Engineer: A lone cysteine sits in a loop at the binding site of our target, a MIP18 family-like domain-containing protein from Hymenobacteraceae.

The target sequence is: METPAPDRTQEVYDVLKYIIDPEIGVNIVDLGLVYDVTITDQEIHVEMTLTTPGCPMSNTITMATEQILLRKFPHRQVTVELVWTPAWTPERISAEGLEQL

The starting 94-residue minibinder is: QNEVLARYEALLEELNRRLMETFEEIIRLEALLAARRRRRMAGGGDGDDDDDDDDDAELRIRLANVMARHRLLRIEFKINLKKYLRALKEARRQ

Predicted starting complex, target first:
């Protein structure tokens, strides 16, 4: 009847914490770069941004994100969508991220 | 201290606005150059247009200039972001 959806989503966020923004030195989750995560039995969709649009590391970070999720969840299709709206602001940095700075 | 944080917040907001403007212009110019290339190929694919791309040269110069400006804005944003975050961390210790 009822499914425990929060645990699956949190597991994805925990995996994403291994991806470090090389310009800031903090993981993409604690920087607030991950805007949304959807996970089903078949798919994982990640909506994320970077601290500035057109960053030359865009492909590297999105490919690393895709690869870690494919490795951890090998039976799902993984889509990583890079978005620029709304623009990222420093207010999105978590308390844990601020402590690492 | 609040004055310092507010100054950085205003600066970062302005830099973000300019970053979006230059990014959008880069996308527009890249799309224009791509559309011109597709139109030449669709027009029979003759190689005669290779010598008459002065308009493309002007567009490529504009693209290079806005890309350079965007890169400098990104550098300025990152420098000031780090200064802001340091100031914010110091303010939280108070």

How do they meet?

Analyst: Both binder helices meet the target loop from Thr52 to that cysteine, Cys55. The second helix continues across the target's Trp88, Pro90, Ile93, Leu98 and Leu101. All structures and mutation effects here are computed, not measured.

Engineer: The binder's Arg92, late in the second helix, rests on target Leu98. What does p.Arg92Tyr do?

Analyst: It is predicted to weaken binding. Tyrosine touches target Leu98 and Glu99, but binder Leu85 loses target Ile93, so the ring may disturb nearby packing.

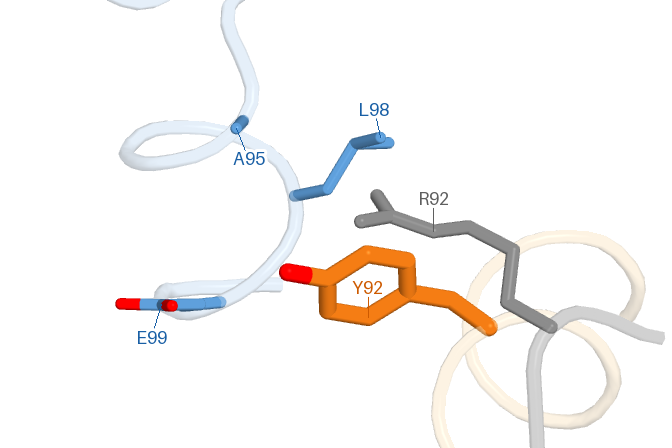
The p.Arg92Tyr site, with the old side chain gray, the new one orange, and target Ala95, Leu98 and Glu99 blue. Throughout, dashed lines are the polar contacts of just the one model drawn; the text counts only contacts that most of the models share.

Engineer: Binder Lys89 lies against target Leu101 and hydrogen-bonds to its backbone. What about p.Lys89Trp?

Analyst: That variant is expected to be a far weaker binder. It has no reliable placement, so I can only infer that a bulky ring replaces the flexible amine poorly.

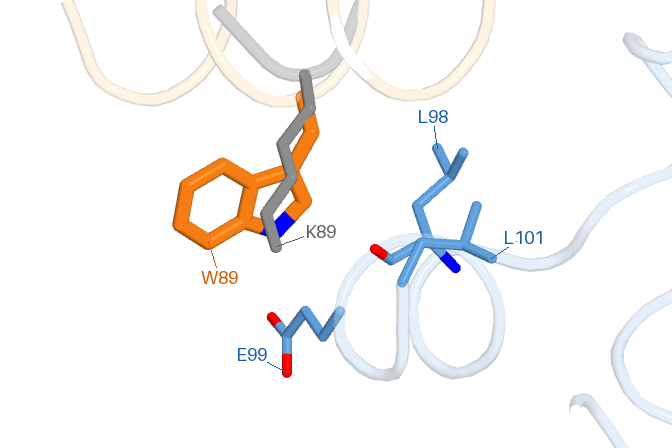
Mutation p.Lys89Trp beside target Leu98, Glu99 and Leu101.

Engineer: And p.Lys89Leu, at that same Leu101 contact?

Analyst: It is predicted to weaken binding. Leucine touches target Leu98 instead and cannot make the hydrogen bond. Both replacements suggest that lysine's polar tip suits the end of the target chain.

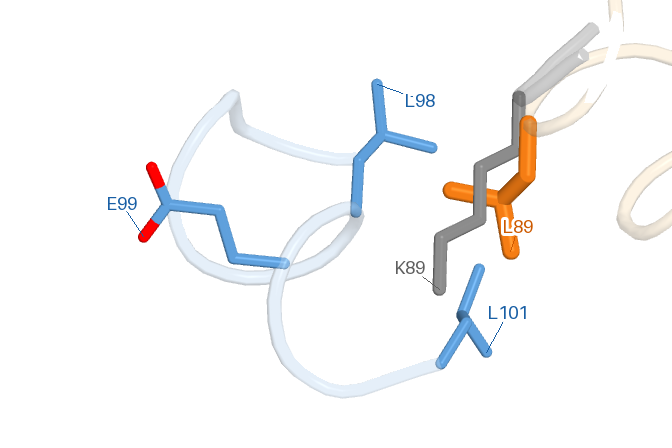
Mutation p.Lys89Leu with target Leu98, Glu99 and Leu101.

Engineer: Binder Leu85 nestles against target Ile93 and Leu101. How does p.Leu85Phe fare?

Analyst: A much weaker binder is expected, with no dependable pose. Phenylalanine is also hydrophobic, but its ring may fit this patch less well.

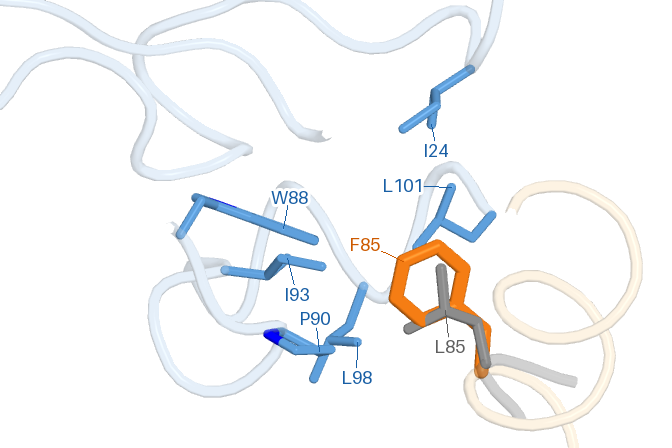
Mutation p.Leu85Phe among target Ile24, Trp88, Pro90, Ile93, Leu98 and Leu101.

Engineer: One turn along, binder Leu88 contacts target Leu98. What happens with p.Leu88Asn?

Analyst: Binding is predicted to weaken. Asparagine makes no lasting contact, and binder Arg74 stops packing against target Thr52. A polar amide is probably a poor partner for leucine.

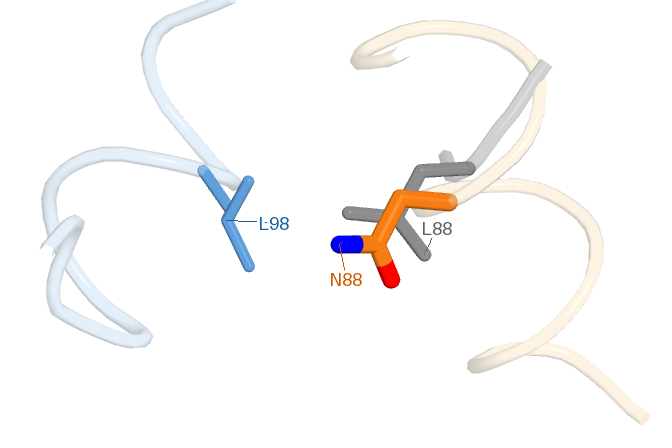
Mutation p.Leu88Asn opposite target Leu98.

Engineer: In the first helix, binder Leu19 covers target Thr52 and Pro53, while Leu85 meets target Ile93 and Leu101. What of p.Leu19Glu + p.Leu85Asp?

Analyst: The pair is predicted to weaken binding greatly, leaving the pose uncertain. Burying acids against largely nonpolar surfaces is probably costly, though neither mutation can be singled out.

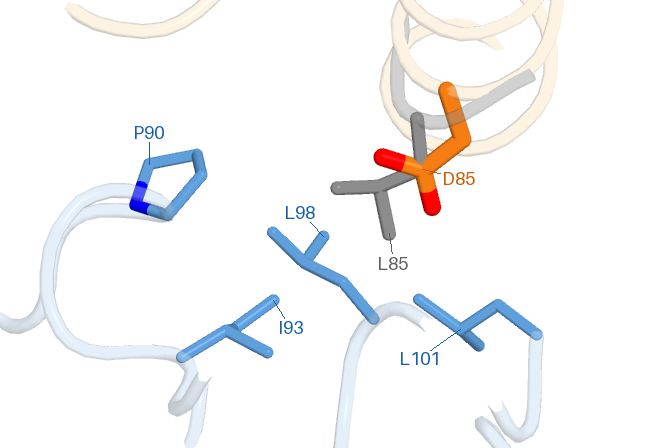
Mutation p.Leu85Asp, overlaid on the parent's pose, with target Pro90, Ile93, Leu98 and Leu101.

Engineer: Binder Phe77 spans target Thr52 and Trp88. Suppose it changes along with Leu85, in p.Phe77Leu + p.Leu85Ile?

Analyst: This is expected to be a far weaker binder, and its contacts cannot be trusted. Both positions stay hydrophobic, which suggests that shape matters at one or both.

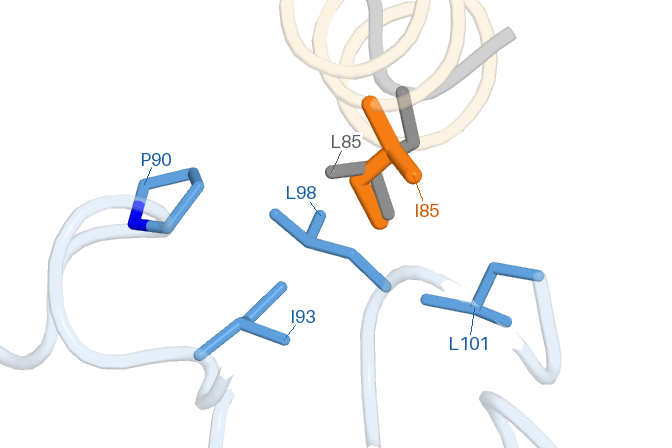
Mutation p.Leu85Ile near target Pro90, Ile93, Leu98 and Leu101.

Engineer: How about p.Leu85Phe + p.Arg92Val, where the old residues cover target Ile93, Leu101 and Leu98?

Analyst: Binding is predicted to weaken sharply, again without a settled pose. Since p.Leu85Phe does that alone in this parent, the valine's effect is unclear.

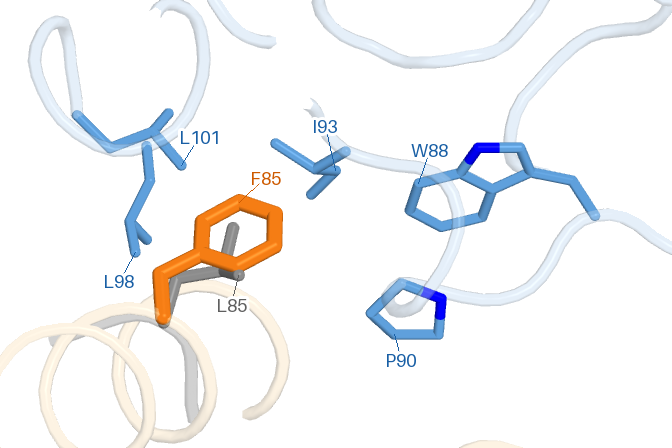
Mutation p.Leu85Phe with target Trp88, Pro90, Ile93, Leu98 and Leu101.

Engineer: Binder Asn16, in the first helix, only grazes target Ala87 and Trp88. What does p.Asn16Ser give?

Analyst: It is predicted to strengthen binding, and this variant becomes the parent. Serine just brushes Ala87, and binder Met20 loses target Pro53. The contacts don't explain the gain, though a smaller residue might ease crowding.

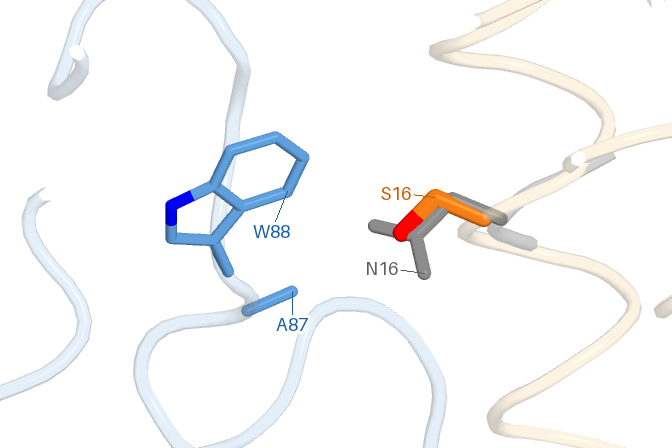
Mutation p.Asn16Ser beside target Ala87 and Trp88.

Engineer: With serine carried forward, what does p.Phe77Leu do alone, at the contact with target Thr52 and Trp88?

Analyst: A far weaker binder is expected, with no credible placement. Leucine probably lacks the broad aromatic face needed to bridge those two loop residues.

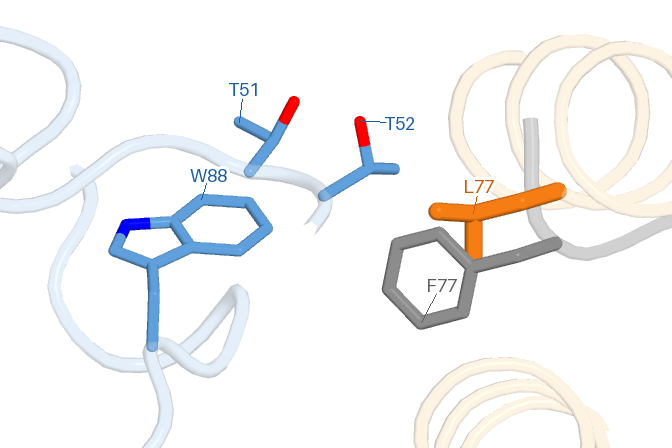
Mutation p.Phe77Leu with target Thr51, Thr52 and Trp88.

Engineer: Binder Leu85 still meets target Ile93 and Leu101. How does p.Leu85Phe behave in this parent?

Analyst: It is predicted to weaken binding, though less severely than before. The ring keeps both partners, so it can be accommodated, but leucine apparently fits better.

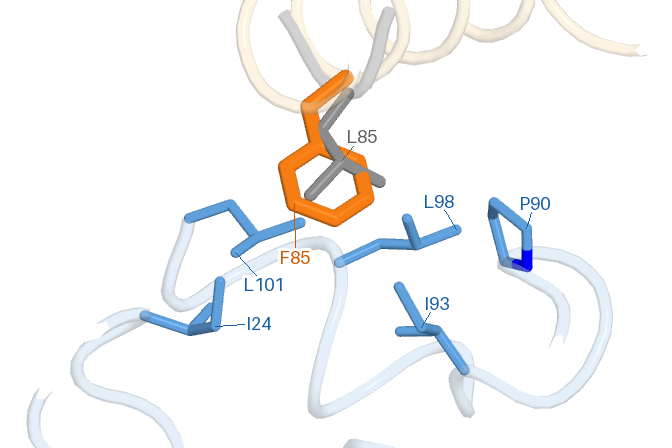
Mutation p.Leu85Phe among target Ile24, Pro90, Ile93, Leu98 and Leu101.

Engineer: Phe23, in the binder's first helix, lies over target Pro53, Gly54 and Trp84. What about p.Phe23Trp?

Analyst: Predicted binding is about the same, so the parent stays. Tryptophan keeps Pro53 and Gly54 but loses Trp84. Either aromatic ring seems able to cover this loop.

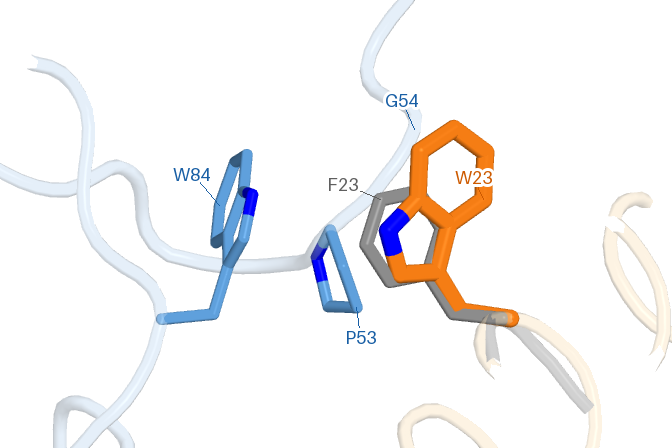
Mutation p.Phe23Trp over target Pro53, Gly54 and Trp84.

Engineer: Binder Met20 now touches target Trp84, as Phe23 does. What follows from p.Met20Gly + p.Phe23Arg?

Analyst: Together they are predicted to weaken binding greatly. Glycine holds no contact, and arginine only skims target Gly54 and Trp84. Binder Phe77 gains target Pro53, but binder His70 loses its packing and backbone hydrogen bond there, and binder Leu19 loses target Thr52. Lost nonpolar surface or a less stable helix could be responsible.

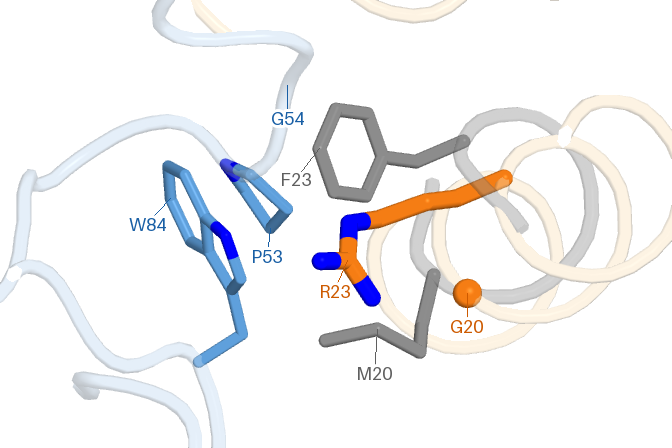
Mutations p.Met20Gly + p.Phe23Arg near target Pro53, Gly54 and Trp84.

Engineer: In the second helix, binder Arg74 forms a salt bridge with target Glu23, hydrogen-bonds to Thr52, and leans on Thr52 and Cys55. And p.Arg74Lys?

Analyst: Binding is expected to be essentially unchanged, and the parent is kept. Lysine retains only the Thr52 packing. Binder Lys78 also loses its bridge to Glu23, while binder Met20 regains target Pro53. Those charge pairs seem dispensable here.

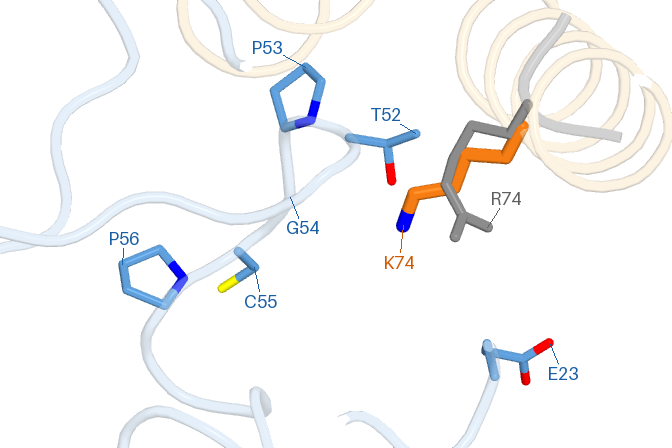
Mutation p.Arg74Lys with target Glu23, Thr52, Pro53, Gly54, Cys55 and Pro56.

Engineer: What does p.Leu19Ala do, where leucine covers target Thr52 and Pro53?

Analyst: It is expected to give a weaker binder. Alanine scarcely reaches Pro53, and although binder Met20 picks up that proline, a methyl group is probably too short to cover the loop.

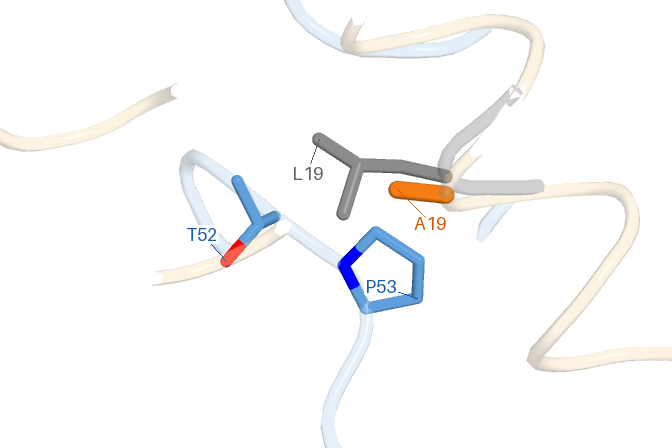
Mutation p.Leu19Ala beside target Thr52 and Pro53.

Engineer: Binder Leu88 touches target Leu98, while Arg93, in the binder's tail, has no stable partner. What about p.Leu88Ala + p.Arg93Ile?

Analyst: Weaker binding is predicted. Alanine hardly meets Leu98, isoleucine finds no partner, and binder Glu9 comes near the like-charged target Glu91. Reduced packing is a plausible cause, but the two mutations aren't separated.

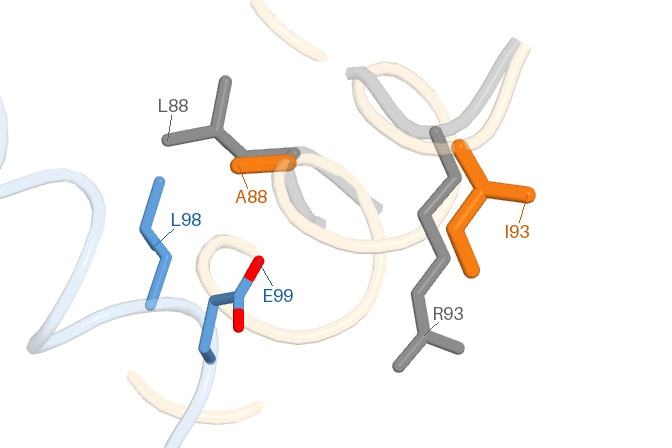
Mutations p.Leu88Ala + p.Arg93Ile with target Leu98 and Glu99.

Engineer: And p.Leu88Gly alone, at that Leu98 contact?

Analyst: It is predicted to weaken binding. The contact disappears, as with asparagine, suggesting that this position needs a sizeable nonpolar side chain.

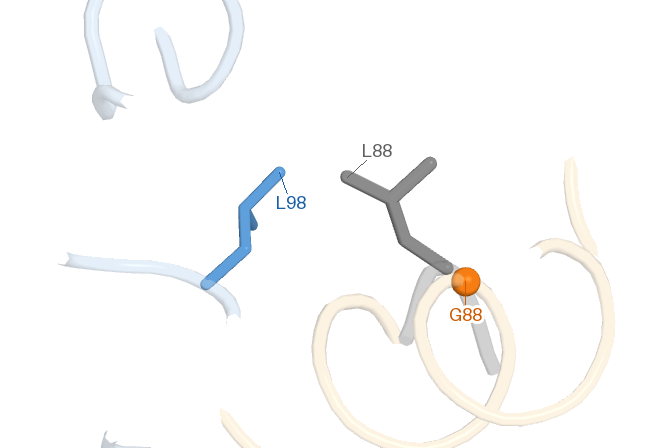
Mutation p.Leu88Gly opposite target Leu98.

Engineer: Binder Leu19 sits on target Thr52 and Pro53, and Met20 on target Trp84. How does p.Leu19Met + p.Met20Tyr fare?

Analyst: It is expected to be a stronger binder and becomes the parent. Methionine keeps leucine's partners, while tyrosine spans target Pro53, Trp84 and Ala87. Binder Lys78 gains packing against target Thr52, and binder Lys82 hydrogen-bonds to target Glu23's backbone, though binder Arg74 loses its salt bridge and hydrogen bond. The ring's wider coverage may help, but the credit belongs to the pair.

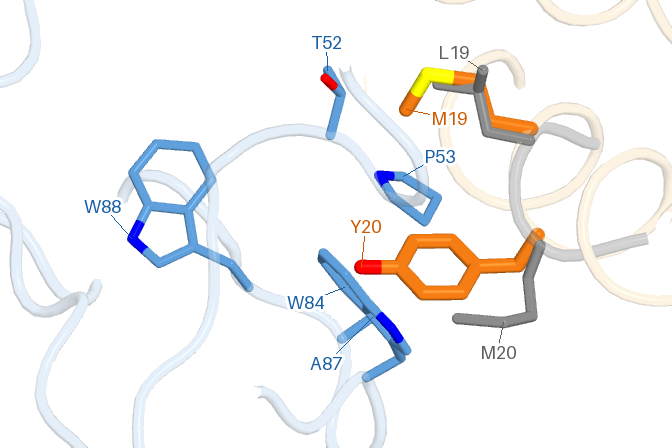
Mutations p.Leu19Met + p.Met20Tyr among target Thr52, Pro53, Trp84, Ala87 and Trp88.

Engineer: Binder Lys78 now pairs with target Glu23, hydrogen-bonds to Thr51 and touches Thr52. What does p.Lys78Phe do?

Analyst: Binding is predicted to weaken. The ring lies against target Glu23, Ile24 and Thr52. Binder Arg74 recovers its polar contacts, and binder Lys89 hydrogen-bonds to target Glu99's backbone. These apparently don't make up for replacing an amine with a ring beside an acid and a threonine.

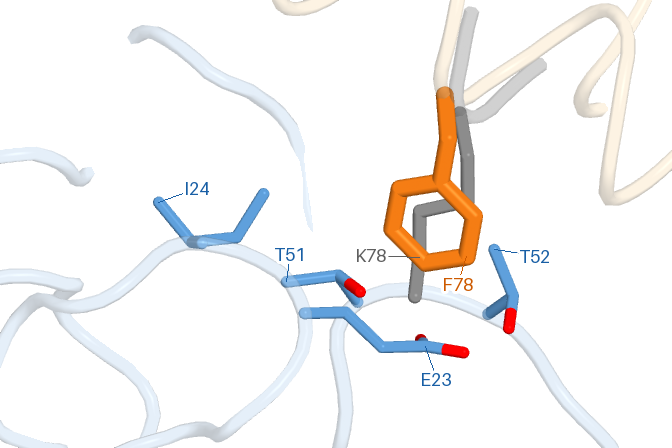
Mutation p.Lys78Phe with target Glu23, Ile24, Thr51 and Thr52.

Engineer: Which design is best overall?

Analyst: The one carrying p.Asn16Ser + p.Leu19Met + p.Met20Tyr. It is expected to be a far stronger binder than the start, and its interface is confidently modelled.

Its sequence is: QNEVLARYEALLEELSRRMYETFEEIIRLEALLAARRRRRMAGGGDGDDDDDDDDDAELRIRLANVMARHRLLRIEFKINLKKYLRALKEARRQ

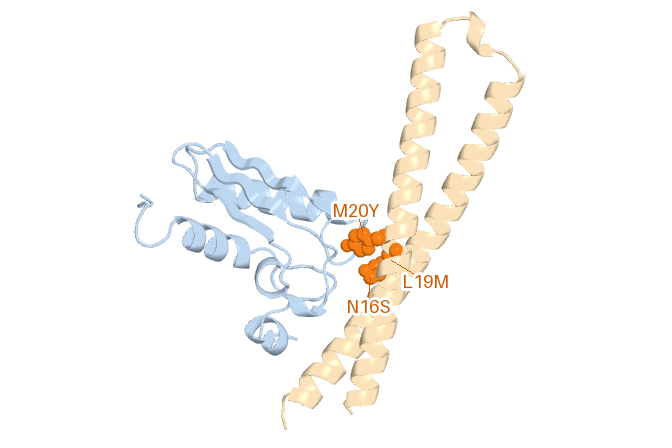
The final complex, with the target pale blue, the binder pale orange, and side chains that differ from the start as orange spheres.

Engineer: So what does this target want from a binder?

Analyst: The predictions favor broad hydrophobic and aromatic cover over the target's Thr52, Pro53, Trp84 and Trp88. On the binder, that means Phe77, an aromatic ring at 23, and Met19 with Tyr20, with a small serine at 16. Further along, they favor leucines at 85 and 88 against target Ile93, Leu98 and Leu101, lysines at 78 and 89 for polar contacts, and arginine over tyrosine at 92. Binder position 74 accepts arginine or lysine. The binder's His70, Leu81, Lys82 and Tyr84 also make contact, but no variant tests them.

The predictions argue against trimming binder positions 19, 77 or 88, putting a ring at 85, or making 78 or 89 hydrophobic. Paired mutations that put charges into the nonpolar contacts are also disfavored.